# Recognition of a DUF2147 protein by a nanobody

A glutamate in a loop marked the binding site on the target, a DUF2147 domain-containing protein from Alphaproteobacteria. All structures and binding outcomes described here were predicted by computation, not measured.

Target sequence: MKRITALALSLAFAPLSAIAQDATGLWQSAPSEETGAYITVQIGACQGAPEERCGVIRGVFNADGTPGAQDIVGEPIIWGMEPDGAGAWSGGTIWAPDQDKTYNSKMELSGADLEVSGCVLFICRAQTWTRVN

Starting nanobody: QVQLQESGGGLVQAGGSLRLSCAASGNISRFVVRGWYRQAPGKEREFVASILSDGYTNYADSVKGRFTISRDNAKNTVYLQMNSLKPEDTAVYYCAVSKSPFNLFGRGDRYWGQGTQVTVSS

This is the structural model for those sequences.
Amino acid sequence: MKRITALALSLAFAPLSAIAQDATGLWQSAPSEETGAYITVQIGACQGAPEERCGVIRGVFNADGTPGAQDIVGEPIIWGMEPDGAGAWSGGTIWAPDQDKTYNSKMELSGADLEVSGCVLFICRAQTWTRVN
Amino acid sequence: QVQLQESGGGLVQAGGSLRLSCAASGNISRFVVRGWYRQAPGKEREFVASILSDGYTNYADSVKGRFTISRDNAKNTVYLQMNSLKPEDTAVYYCAVSKSPFNLFGRGDRYWGQGTQVTVSS
Repeated sequence: MKRITALALSLAFAPLSAIAQDATGLWQSAPSEETGAYITVQIGACQGAPEERCGVIRGVFNADGTPGAQDIVGEPIIWGMEPDGAGAWSGGTIWAPDQDKTYNSKMELSGADLEVSGCVLFICRAQTWTRVN
Repeated sequence: QVQLQESGGGLVQAGGSLRLSCAASGNISRFVVRGWYRQAPGKEREFVASILSDGYTNYADSVKGRFTISRDNAKNTVYLQMNSLKPEDTAVYYCAVSKSPFNLFGRGDRYWGQGTQVTVSS
């Protein structure tokens, strides 16, 4: 007896979007124009809020990839990032170690890149981070 | 609270050398980046060289091989040795310090000296 098979629901689990739309991973900030220095940030689920994204500084590097000063390694840099559509997060906070200031923050995947923004009210500046792995 | 004083500028013929000094007063230990910049008449200020607290150096392409940045932490001083000078090196040279070698949403804090004139005649 053939019957309908409403098995259409099982495919909802094969969403190319689940993997391609996640900011989890290790990211590299844009290198300084003057020194070439950059940081790496490990992004993942926030503790106690698995849908949110948090980030921790994993390294500070010179232009040639050798380690720089390590005093901020291990510090939280991104938190409270809430899902805001496919490949986007908003409502979060970012700490800018170079200025020792926090900003309202959002981030969005764009191919292999992550656009990370710091905002004061409605004025935002963004930096493109690249995935390390 | 940090003041920077450049010295060692002057007039020199093409092919000559000068050594600039930048002496800091106040506590400079919190500044990771020490650098030299220059501004020729009618141009924007441009990067010349930087040295980080761990000794890492970086140079603008136009000066690589001719200029050398160095420091003396005991004297709170950074130097720029300028060799094989060309007329296009004529500018006011500024030293600057910064707390961070990287930046996210701006240039970060930077403190400038008053500048010293370098003139290279042909």

Numbering is sequential along each chain, with no antibody scheme. At the start, that glutamate, target Glu34, met the binder's framework residues Tyr37 and Phe47 and formed a salt bridge with its Arg110. The binder's CDR2 lay by target Asn62, while its CDR3 set Phe102, Leu104 and Phe105 against largely nonpolar strand residues.

## Round 1: N103T/L104V

N103T/L104V was predicted to weaken binding. Binder Asn103 and Leu104 had made backbone hydrogen bonds to target Gln127, and the leucine had rested on target Ala96. The variant had no reliable pose; its β-branched side chains may have suited this loop poorly.

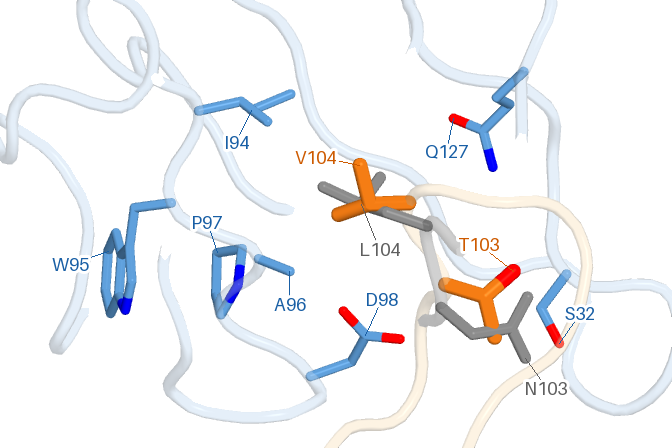
L104V and N103T near target Ala96 and Gln127, with old side chains gray, new ones orange and target residues blue. Dashes in these pictures mark polar contacts in a single prediction; some don't hold up in repeat predictions, and the text doesn't count them.

## Round 2: L52V/F102L/L104G

Predicted affinity was far lower with L52V/F102L/L104G. Binder Leu52 had only grazed the target, but Phe102 had covered target Ala37, Ile39 and Val60. The variant could not be placed confidently, plausibly because every replacement removed nonpolar surface.

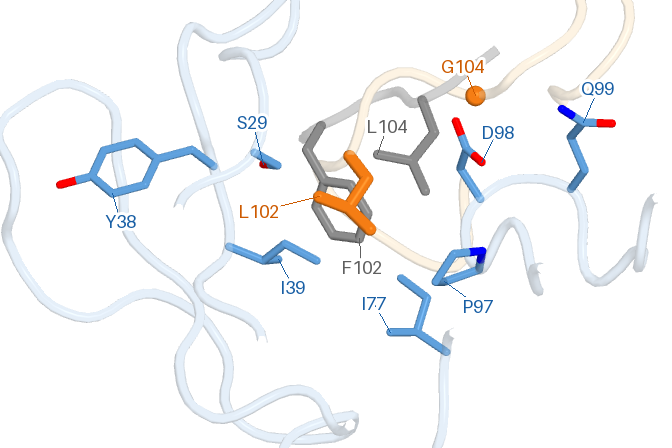
F102L and L104G near target Tyr38, Ile39 and Asp98.

## Round 3: S98K/R107E

S98K/R107E was predicted to strengthen binding and became the running best. Binder Ser98 had lacked a steady contact, whereas Lys98 formed a salt bridge with target Glu34. Binder residue 107 merely exchanged a glancing contact with Glu34 for one with target Gln99. The added charge pair was a plausible cause, though neither replacement was tested alone.

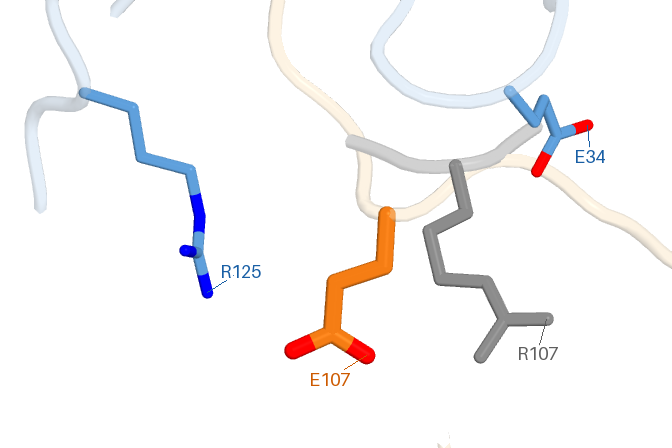
R107E with target Glu34 and Arg125.

## Round 4: D54S/P101A/N103D

D54S/P101A/N103D left predicted affinity about the same and was not kept. Binder Ser54 lost a faint contact, and Ala101 retained proline's backbone bond to target Thr35 but not its packing against target Ala37. Binder Asp103 gained a hydrogen bond to target Ser32, perhaps offset by repulsion from target Glu34 and Asp98.

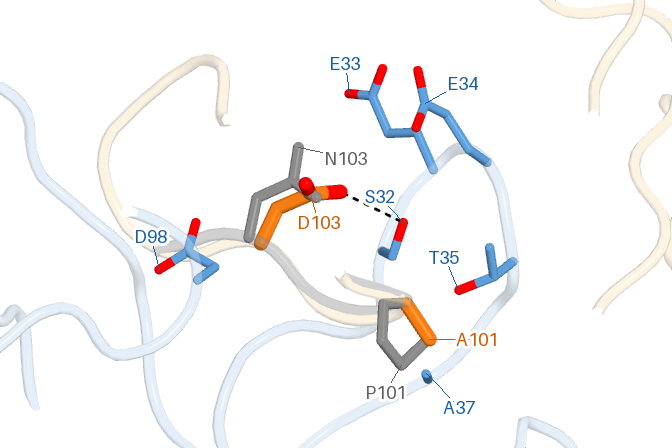
N103D and P101A near target Ser32, Glu34 and Ala37.

## Round 5: Y56F/L104G

The calculation strongly disfavored Y56F/L104G. Binder Tyr56 had hydrogen-bonded to the backbone of target Asp64, and phenylalanine lacks its hydroxyl. Glycine removed the side chain that had met target Ala96. Either loss might explain why no dependable pose emerged.

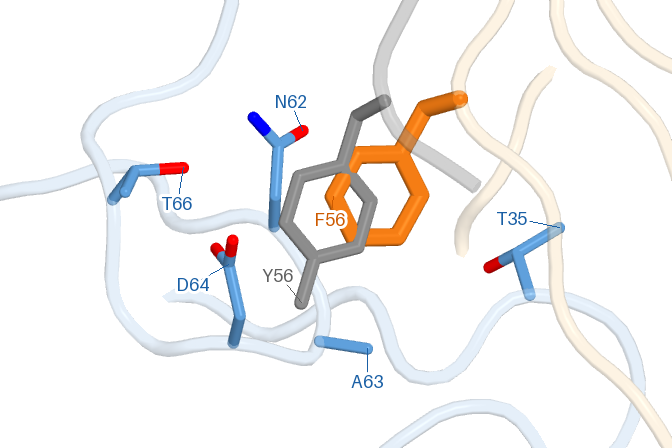
Y56F near target Asn62, Ala63 and Asp64.

## Round 6: V33K/D54N/Y56L

V33K/D54N/Y56L was expected to reduce affinity greatly. Binder Val33 had sat against target Thr35 and binder Tyr56 along target Asn62 to Asp64, with the binder's Asp54 scarcely engaged. The new pose was uncertain, but a long, charged lysine may have fitted valine's place badly.

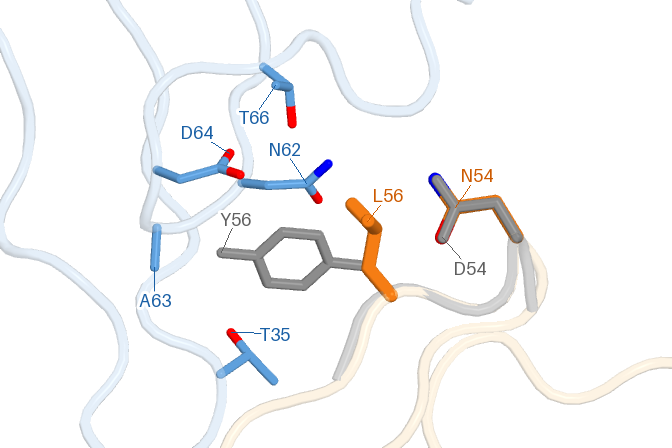
Y56L and D54N laid onto the earlier pose, near target Asn62 and Asp64.

## Round 7: S100R/P101D/L104I

The S100R/P101D/L104I variant was expected to be a much weaker binder. The original binder residues had packed against target Asp98, Ala37 and Ala96, respectively. Without a trustworthy pose, the effects of new charges and altered branching could not be separated.

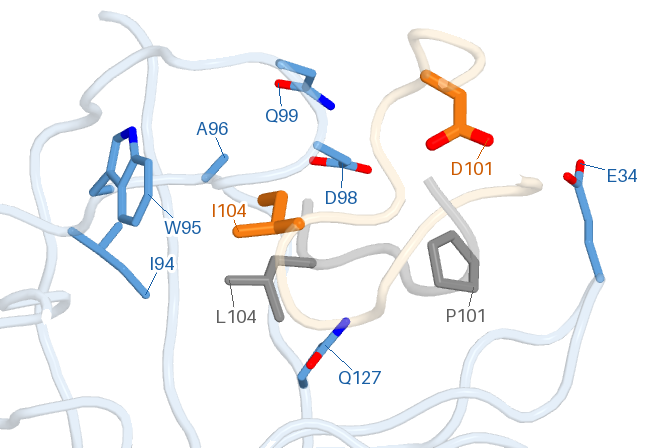
L104I and P101D near target Glu34, Ala96 and Asp98.

## Round 8: V33A/F105W/G106A

V33A/F105W/G106A was predicted to weaken binding sharply, and its placement was unresolved. Binder Phe105 had lain among target Ile94, Tyr103 and Gly118, where tryptophan may have been too large. Trimming binder Val33 beside target Thr35, or stiffening the binder at Gly106, could also have mattered.

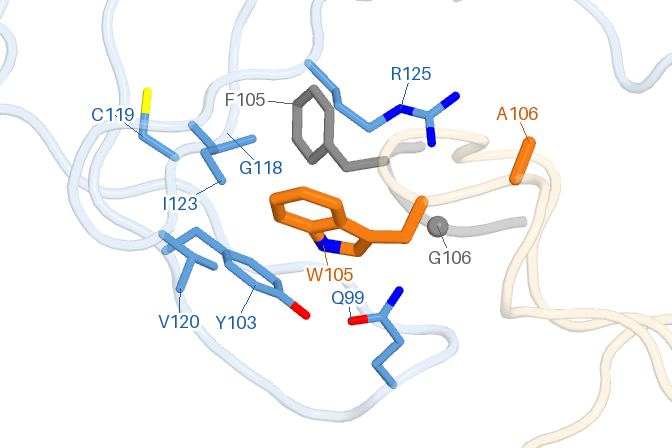
F105W and G106A near target Tyr103, Gly118 and Arg125.

## Round 9: F31W/K99N

With F31W/K99N, predicted affinity was lower. Binder residue 31 made no steady contact before or after, and Asn99, replacing an unengaged lysine, only brushed target Asp98. The contacts did not explain the decline.

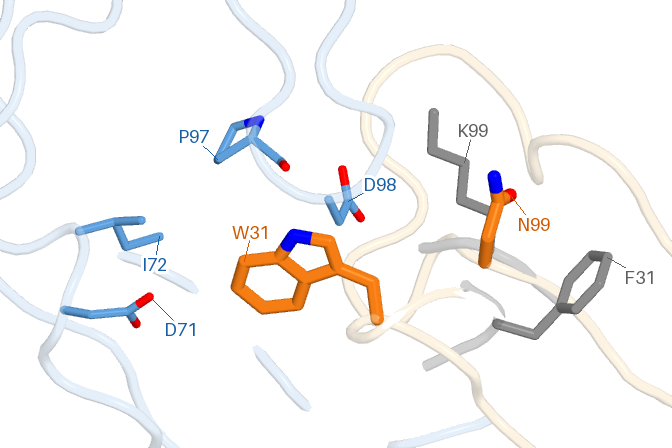
F31W and K99N near target Ile72 and Asp98, with the old binder laid onto the new pose.

## Round 10: N103R/F105W/G106R

N103R/F105W/G106R was heavily disfavored by the calculation. All three replacements enlarged the binder segment that had bonded to target Gln127 and covered target Tyr103. Crowding was a possible cause, although no reliable pose was available to show it.

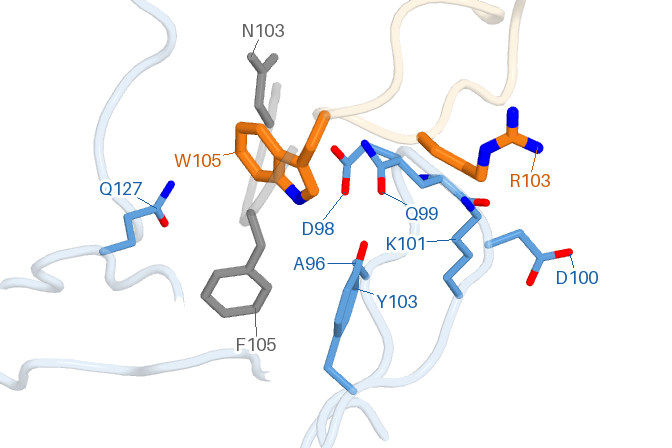
F105W and N103R laid onto the earlier pose, near target Asp98, Tyr103 and Gln127.

## Round 11: V32I/K98R/N103P

Predicted affinity fell steeply with V32I/K98R/N103P, and the pose became uncertain. Binder Val32 had lacked a steady partner, but Lys98 had paired with target Glu34, and binder Asn103 with target Gln127. Proline, which restricts the backbone and lacks an amide hydrogen, may have distorted CDR3.

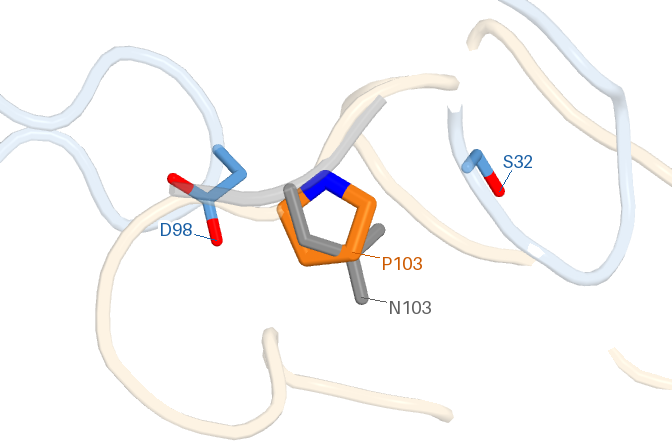
N103P near target Ser32 and Asp98.

## Round 12: F31W/N103D

F31W/N103D was expected to reduce affinity. Binder Trp31 again found no steady partner. Binder Asp103 kept the backbone bond to target Gln127 but approached target Glu34 and Asp98, this time without bonding to target Ser32. Repulsion may have outweighed new packing by binder Pro101 and Leu104, though F31W had also featured in round 9's decline.

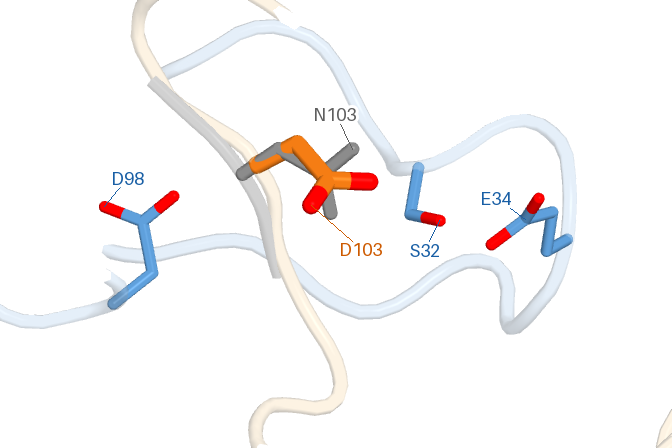
N103D near target Ser32, Glu34 and Asp98.

## Round 13: S50N/Y56S/N103K

Predicted binding was essentially unchanged by S50N/Y56S/N103K, so the running best stood. The binder lost Ser50's hydrogen bond and Lys98's salt bridge to target Glu34, along with Tyr56's contacts, while its Lys103 preserved the backbone bond to target Gln127. The contacts did not reveal why these losses cost so little.

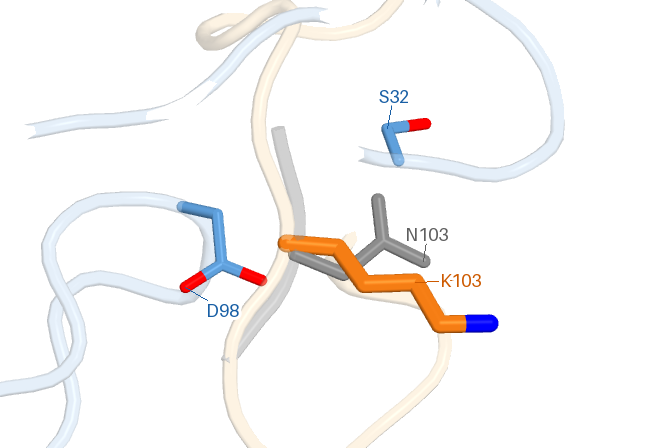
N103K near target Ser32 and Asp98.

## Round 14: K99N/P101A

K99N/P101A was expected to enhance affinity and was carried forward. Unlike the lysine, binder Asn99 packed against target Gln99, which binder Ser100 now hydrogen-bonded. Binder Ala101 traded packing against target Ala37 for a backbone bond to target Asp98, while binder Leu104 lost its own bond there. Together, the replacements seemed to let CDR3 settle differently.

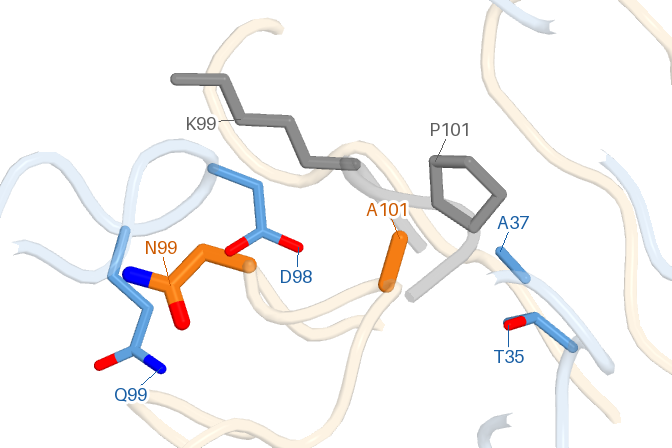
P101A and K99N near target Thr35, Asp98 and Gln99.

## Round 15: F105V/G106F/G108S

F105V/G106F/G108S gave a much lower predicted affinity. Binder Phe106 took over much of Phe105's site, including target Ile94 and Tyr103. Binder Val105 made a backbone bond to target Gln127, and binder Ser108 stayed peripheral. CDR2 lost hydrogen bonds to target Glu34 and Asp64, suggesting that moving the ring disturbed the wider fit.

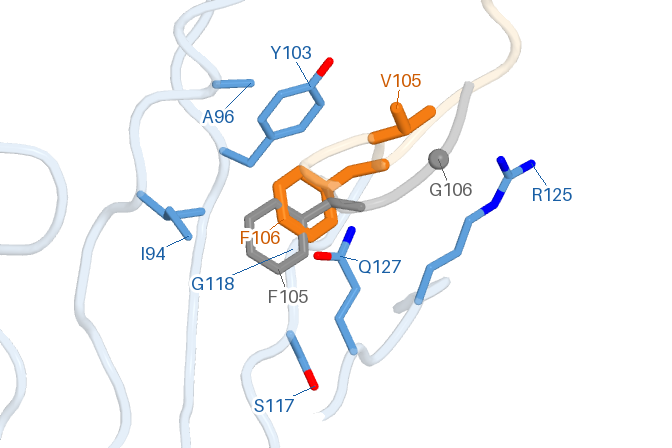
G106F and F105V near target Ile94, Tyr103 and Gln127.

## Round 16: D54W/Y56P/N103D

The calculation strongly favored D54W/Y56P/N103D, which became the running best. Where binder Asp54 had skimmed target Ala69, the broader Trp54 packed against it and hydrogen-bonded to target Asn62. Binder Pro56 still met Asn62 but gave up tyrosine's bonds to target Asp64. Binder Asp103 added a hydrogen bond to target Ser32. Since earlier variants containing N103D had brought no gain, the benefit probably depended on CDR2 or the resettled CDR3.

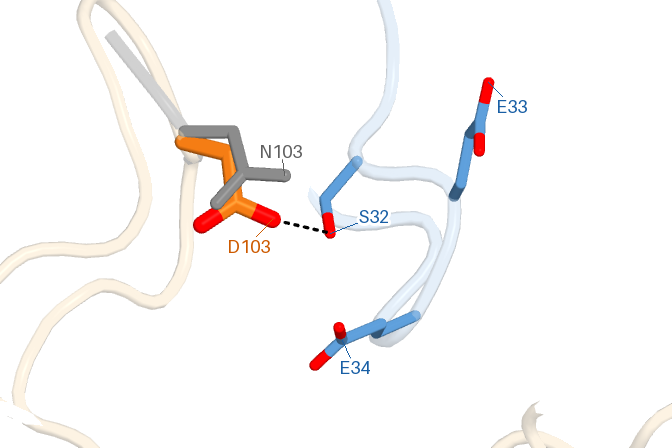
N103D near target Ser32, Glu33 and Glu34.

## Round 17: D103S/G108Y

D103S/G108Y was predicted to weaken binding greatly. Binder Ser103 kept the hydrogen bonds to target Ser32 and Gln127 but no longer packed against Ser32. Binder Tyr108, like the glycine, hardly reached target Gln99. Such modest changes did not account for so large a loss.

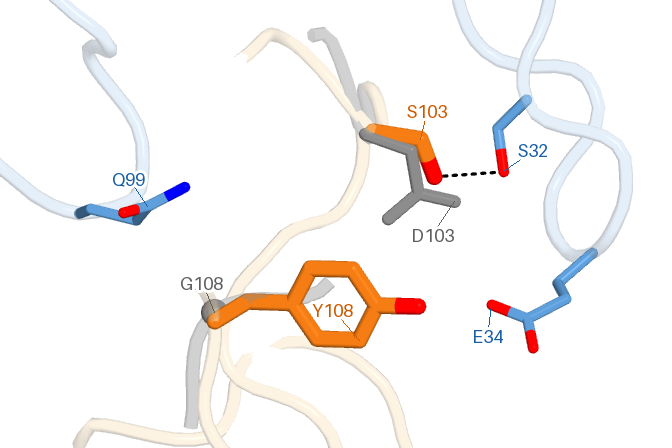
D103S and G108Y near target Ser32, Glu34 and Gln99.

## The final design: D54W/Y56P/S98K/K99N/P101A/N103D/R107E

The best design combined rounds 3, 14 and 16. It had a confidently modelled interface and was expected to be a far stronger binder than the start.

Final sequence: QVQLQESGGGLVQAGGSLRLSCAASGNISRFVVRGWYRQAPGKEREFVASILSWGPTNYADSVKGRFTISRDNAKNTVYLQMNSLKPEDTAVYYCAVKNSAFDLFGEGDRYWGQGTQVTVSS

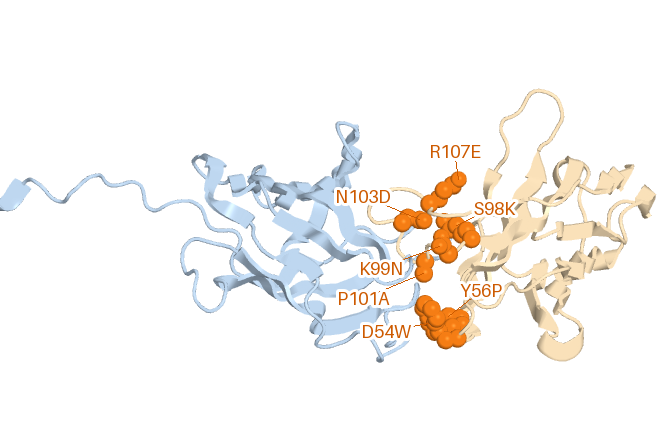
The final complex, with target pale blue, binder pale orange and side chains differing from the start as orange spheres.

## What the target wanted

The predictions favored surrounding target Glu34 with the binder's aromatic Tyr37 and Phe47 and cationic Lys98 and Arg110, while its polar Ser50 and Asn58 held the glutamate's backbone. Binder Phe102, Leu104 and Phe105 supplied nonpolar cover for the strands. Also favored, in combination, were the binder's compact Asn99 and Ala101, and then a broad Trp54 with Pro56 and a hydrogen-bonding Asp103.

The calculation disfavored every variant that replaced binder Phe102, Leu104 or Phe105, even conservatively, and every one that changed its Val33, enlarged Gly106 or Gly108, or introduced Trp31. Because replacements always came in groups, these were patterns to avoid, with no single replacement established as the cause.